The target was a THUMP domain-containing protein from a Thermoproteota archaeon.

Target sequence: MKTEKGILITTFRGREDDCAEEAWYIFSEIGYTDFWPEKIGMPGIVILKVSFDPIKAVEDLIKYAKDKVWGIRYILKAIPLEIITETDYEKISNAVEVLANKIEENKTYRISVTNRGSSLSSRTIIEKSAEKINRKVDLKNFDYEVIIEILGNISGISILKREQVFSLHKIREQAIKEISGQE

Starting nanobody binder, numbered sequentially along the chain: QVKLEESGGGSVQAGGSLRLSCAASGHIPSNAVIGWFRQVPGKEREGVARILRSVGNAWYADSVRDRFTISQDNAKNTVYLQMNSLKLEDTAIYYCTLAEGLGSLRPSPDNVWGQGTQVTVSS

All structures and binding outcomes described here were predicted by computation, not measured.

The first variant carried A58->G in the binder's CDR2 and was predicted to strengthen binding. Alanine and glycine both made a backbone hydrogen bond to target W24, so the contacts did not explain the gain. Removing the methyl group may have eased a tight fit or allowed a more suitable backbone conformation. This variant replaced the starting design as the reference, the design on which further mutations were made and against which they were compared.

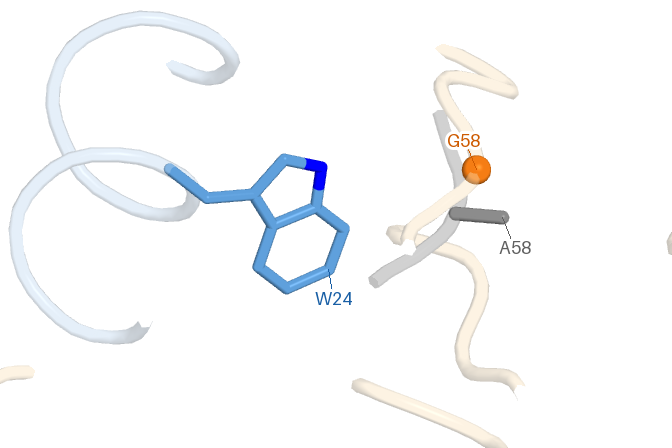
Binder mutation A58->G beside target W24, with the old side chain in gray, the new one in orange and target residues in blue. In every panel, a dashed line is a polar contact in that particular model; the text follows the consensus of the predictions, so the two can differ.

With V55->T in CDR2 and G103->P in CDR3, computed binding went down. Binder V55 had grazed target S28, E29 and T33, whereas threonine grazed only S28. G103 had no consistent contact, and proline in its place lay against target W24 and Y25. The rigid proline may have constrained the loop at a cost greater than the added contact was worth, but the two mutations were not separated here. Neither was kept.

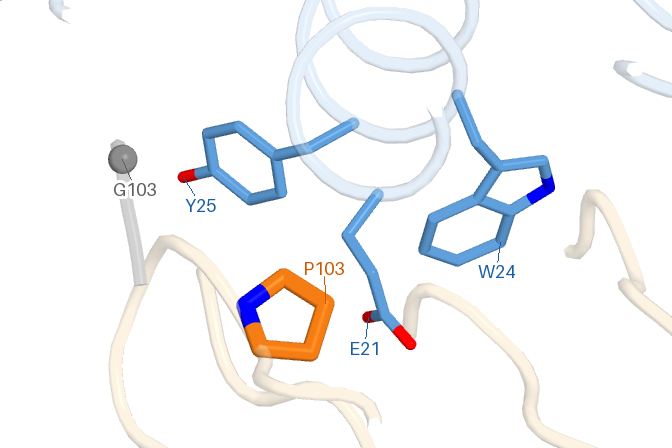
Binder mutation G103->P with target E21, W24 and Y25, the old binder superimposed on the new pose.

The CDR2 mutation G58->Y was computed to be strongly unfavorable. The backbone hydrogen bond to target W24 survived, but the adjacent binder residue W59 lost contact with target A20 and P37. This suggested that making room for an aromatic ring disturbed the neighboring tryptophan. The reference retained G58.

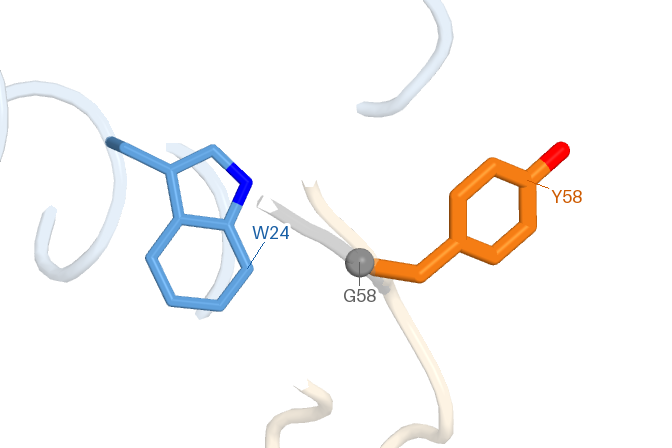
Binder mutation G58->Y next to target W24.

Predicted affinity was much lower for a variant combining G101->K and R106->F in CDR3. Lysine, like the glycine before it, only brushed target Y25. Binder R106 had formed a salt bridge with target D18 while lying near the like-charged R15; phenylalanine instead rested against target D18 and Y74. Replacing the charged partner of an aspartate with a nonpolar ring could have been costly, as could losing the flexibility of G101. Both mutations were dropped.

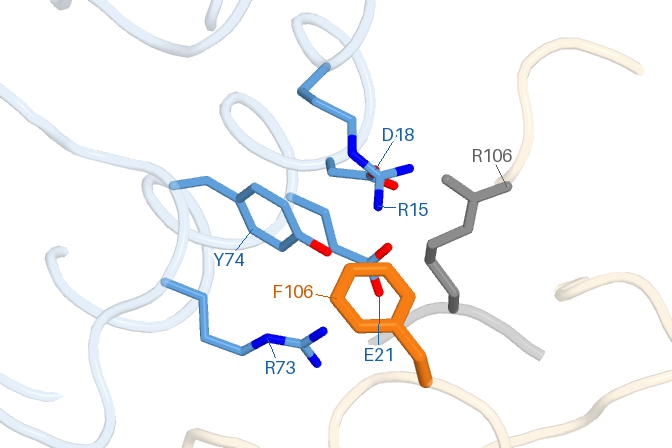
Binder mutation R106->F among target R15, D18, E21, R73 and Y74.

On its own, G58->F was expected to reduce affinity sharply and was not retained. The backbone still hydrogen-bonded to target W24, but binder L102, in CDR3, lost its contact with target I26. Since phenylalanine and tyrosine fared similarly, the likely problem was bulk or the loss of glycine's backbone freedom, rather than the tyrosine hydroxyl.

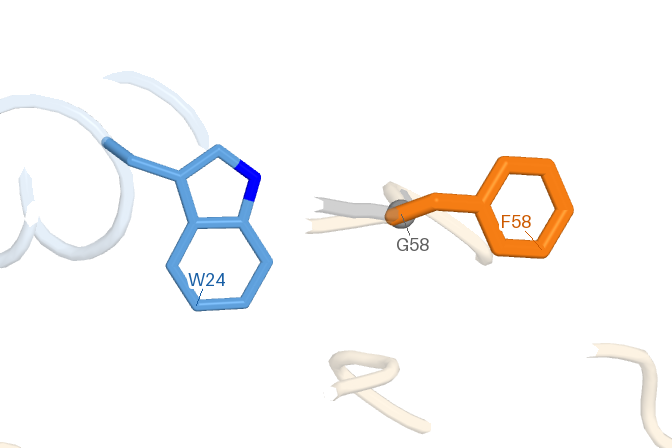
Binder mutation G58->F next to target W24.

The next variant combined V55->L and G58->S in CDR2 with L102->I in CDR3, and computed binding fell steeply. In the reference, binder V55 lightly touched target S28, E29 and T33, G58 hydrogen-bonded to target W24, and L102 lay against target Y25, I26 and G71. The variant could not be placed reliably on the target, so its contacts could not be interpreted and no single mutation could be blamed. The reference was unchanged.

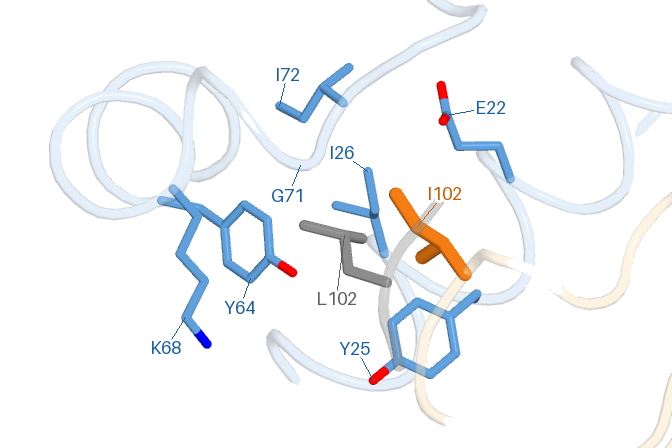
Binder mutation L102->I with target E22, Y25, I26, Y64, K68, G71 and I72.

Together, N57->R in CDR2 and G101->S and L105->Y in CDR3 were predicted to weaken binding. Binder N57 had contacted target S28 and T33, with a hydrogen bond to S28. Arginine kept that bond, lay along target W24, T33 and F35, and hydrogen-bonded to the backbone of T33 and F35. Binder position 101 still only skimmed target Y25, and position 105 still met target E21. These contacts did not account for the decline, and showed that a richer local network need not improve the prediction. The variant was set aside.

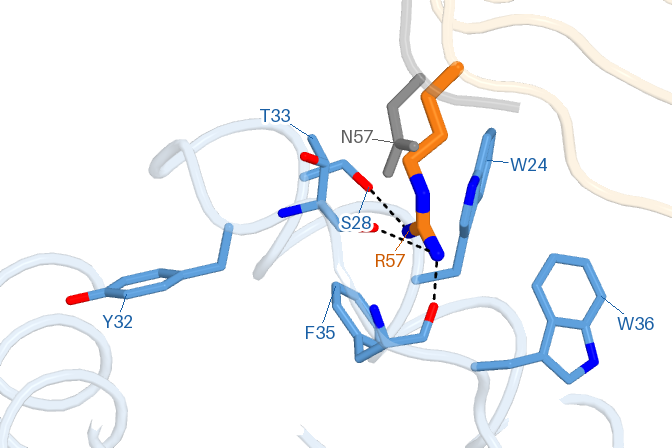
Binder mutation N57->R with target W24, S28, Y32, T33, F35 and W36.

The CDR2 pair R50->K and L52->F was expected to enhance affinity. Lysine preserved the salt bridge that arginine had made with target E21. Phenylalanine met the same helical patch as leucine, target W24, Y25, S28 and E29, and its broad ring plausibly fitted this partly aromatic surface more fully. Nearby, binder V55 settled against target S28 and G31, and binder N57 reached target W24, although the salt bridge between binder R106 and target D18 was lost. This variant alone could not apportion the gain, and both mutations entered the reference.

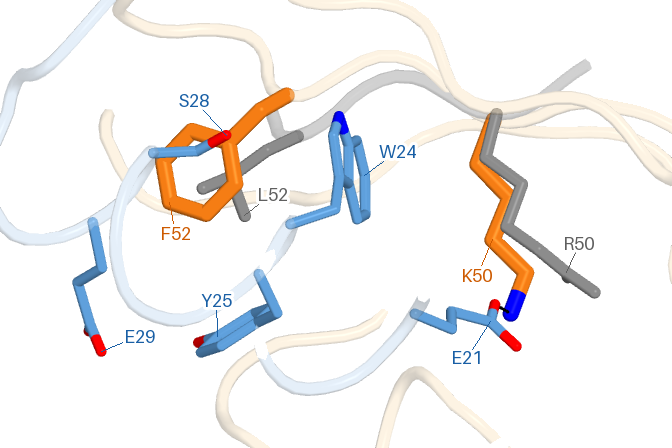
Binder mutations L52->F and R50->K with target E21, W24, Y25, S28 and E29.

Predicted affinity was essentially unchanged by V55->T alone. Valine had contacted target S28 and G31, while the similarly sized threonine contacted G31 and T33 in the target loop. This CDR2 site appeared to tolerate a hydroxyl in place of a methyl group without benefiting from it. V55 stayed in the reference.

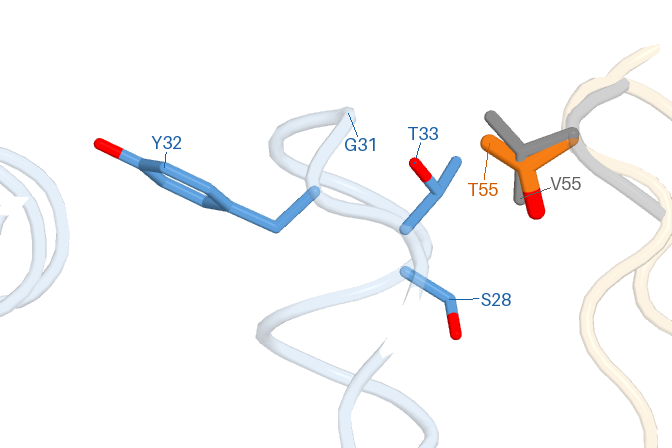
Binder mutation V55->T with target S28, G31, Y32 and T33.

Computed binding went up when A99->G, L102->F and G103->S were introduced together in CDR3. Binder L102 had contacted target Y25, I26, G71 and I72; phenylalanine retained Y25, I26 and G71 and reached Y64 instead of I72. Positions 99 and 103 had no persistent target contact before or after. Elsewhere, binder K50 gained contact with target W24, and binder R65 lost contact with target W36. An aromatic ring among tyrosines and an isoleucine was a plausible source of the gain, although the other mutations could have helped by reshaping the loop. All three were carried forward.

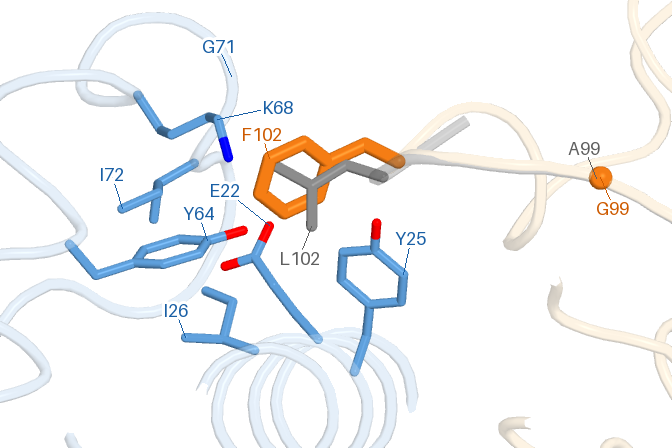
Binder mutations L102->F and A99->G with target E22, Y25, I26, Y64, K68, G71 and I72.

In this background, G58->I was predicted to weaken binding greatly. The backbone hydrogen bond to target W24 disappeared, leaving only glancing contact with W24 and W36, and the binder shifted on the target. Binder K50 lost its salt bridge with target E21, and binder V55 lost contact with target G31. Binder D62 moved away from the like-charged target D17, which evidently did not compensate. The branched side chain seemed incompatible with the close approach that glycine allowed, and G58 was kept.

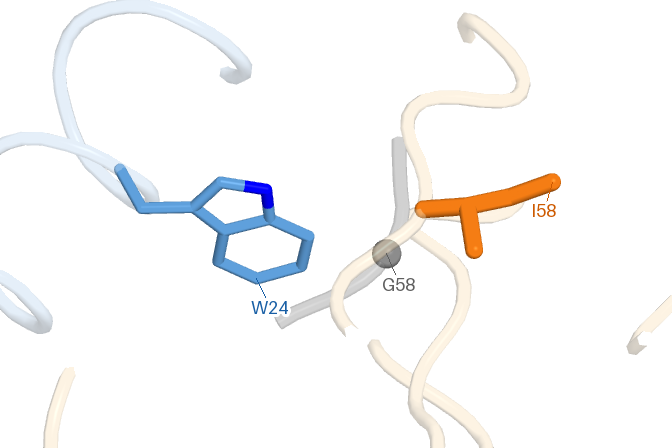
Binder mutation G58->I next to target W24.

A variant with V33->I in CDR1 and L105->R in CDR3 was computed to be unfavorable. Isoleucine kept valine's contacts with target W24 and Y25. Arginine gave up leucine's contacts with target E21 and Y25 and lay near target R15, where repulsion was likely. Binder G101 also lost its backbone hydrogen bond to target Y25, and binder F102 lost contact with target Y25 and I26. New contacts formed from binder W59 to target A20 and from binder Y60 to target W36, as did a backbone hydrogen bond from binder S104 to target E21. The losses in CDR3 pointed to L105->R, though it was not tested alone. Neither mutation was adopted.

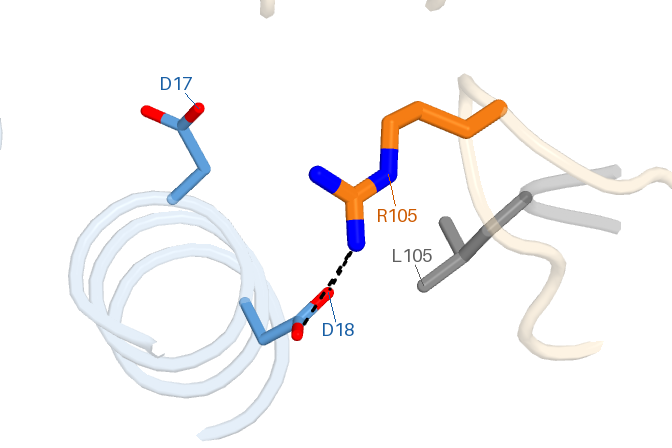
Binder mutation L105->R with target D17 and D18, the old binder superimposed on the new pose.

The CDR2 reversion F52->L gave a much lower predicted affinity. Leucine still contacted target W24, Y25, S28 and E29, but binder K50 and N57 both lost contact with target W24, and binder V55 no longer rested on target G31. The salt bridge from binder R106 to target D18 returned without offsetting the loss. This variant isolated the contribution of F52 and suggested that its ring also helped seat the surrounding CDR2 residues. F52 remained in the reference.

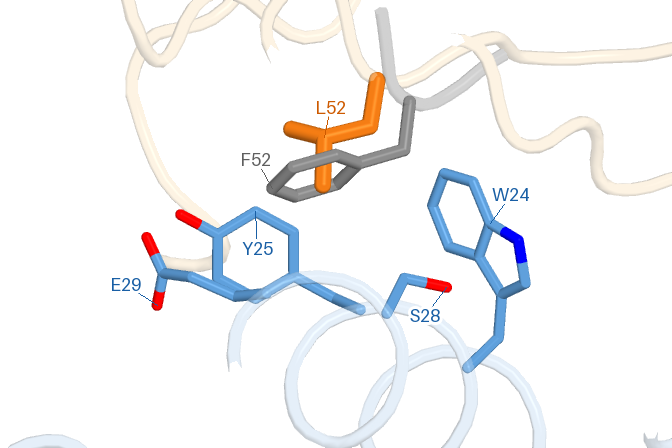
Binder mutation F52->L with target W24, Y25, S28 and E29.

Combining I51->P and F52->R in CDR2 with L105->I in CDR3 was expected to reduce affinity severely. In the reference, binder I51 only grazed target W24, F52 covered target W24, Y25, S28 and E29, and L105 contacted target E21 and Y25. No dependable binding geometry emerged for the variant. Proline might have distorted the backbone, and arginine removed a valuable aromatic ring, but the individual effects were unresolved. The variant was discarded.

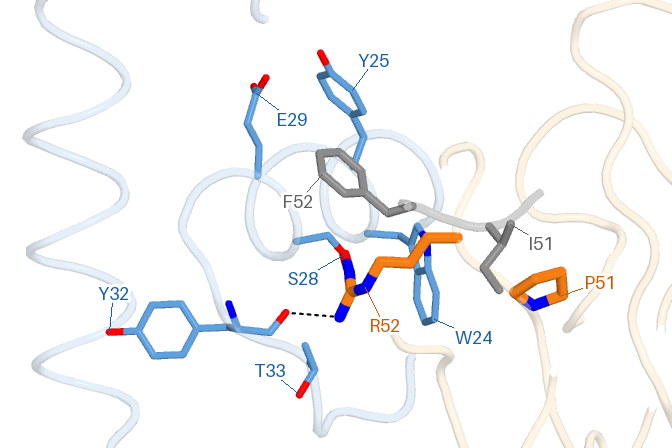
Binder mutations F52->R and I51->P with target W24, Y25, S28, E29, Y32 and T33.

With the single CDR3 mutation L105->M, computed binding went down. Methionine retained leucine's contact with target E21 but not with Y25, and binder V33 lost contact with target W24. Branched leucine apparently filled this site better than the slimmer, more flexible methionine, and it was retained.

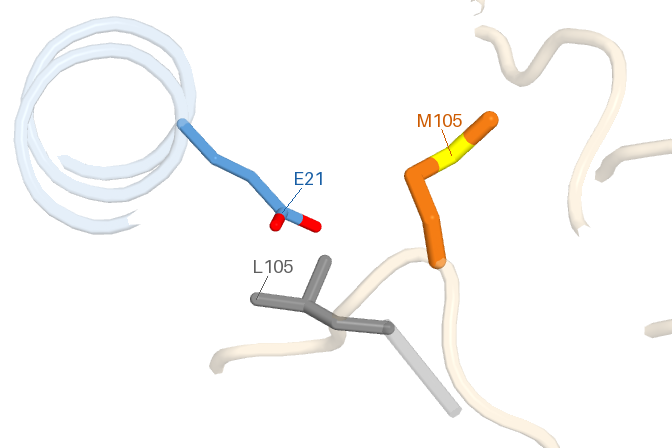
Binder mutation L105->M with target E21, the old binder superimposed on the new pose.

The best design overall carried R50->K, L52->F, A58->G, A99->G, L102->F and G103->S. Its predicted affinity was much higher than that of the starting nanobody, and its interface was modeled with confidence.

Final binder sequence: QVKLEESGGGSVQAGGSLRLSCAASGHIPSNAVIGWFRQVPGKEREGVAKIFRSVGNGWYADSVRDRFTISQDNAKNTVYLQMNSLKLEDTAIYYCTLGEGFSSLRPSPDNVWGQGTQVTVSS

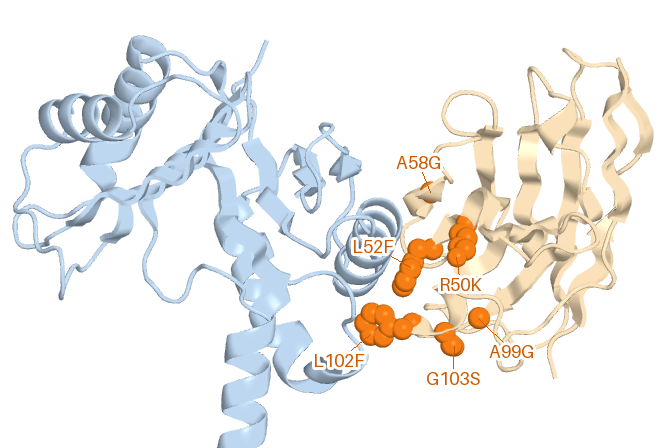
The whole final complex, with the target in pale blue, the binder in pale orange and the side chains that differ from the start as orange spheres.

Taken together, the predictions favored a binder that fitted closely around the target helix bearing E21, W24, Y25 and S28. The clearest preferences were in CDR2: an aromatic phenylalanine at position 52, over target W24 and Y25, and glycine at position 58, with its backbone hydrogen-bonded to W24. Around these, the favored binder had a positive side chain at position 50 paired with target E21, N57 hydrogen-bonded to target S28 and the Y32 backbone, and hydrophobic V33 and W59 against target W24. In CDR3, leucine was preferred at position 105, against target E21 and Y25, and the G101 backbone bonded to Y25. Binder F102, beside target Y25, I26 and Y64, was favored as part of a set with G99 and S103. Position 55 accepted either valine or threonine.

The predictions argued against bulky residues at binder position 58, leucine at 52 and methionine at 105. Proline at 51 or 103, arginine at 52, 57 or 105, and phenylalanine at 106 appeared only in unfavorable combinations, so the case against each was less certain. Added contacts were not enough by themselves, and the salt bridge to target D18 could be given up when the fit around W24 and Y25 improved.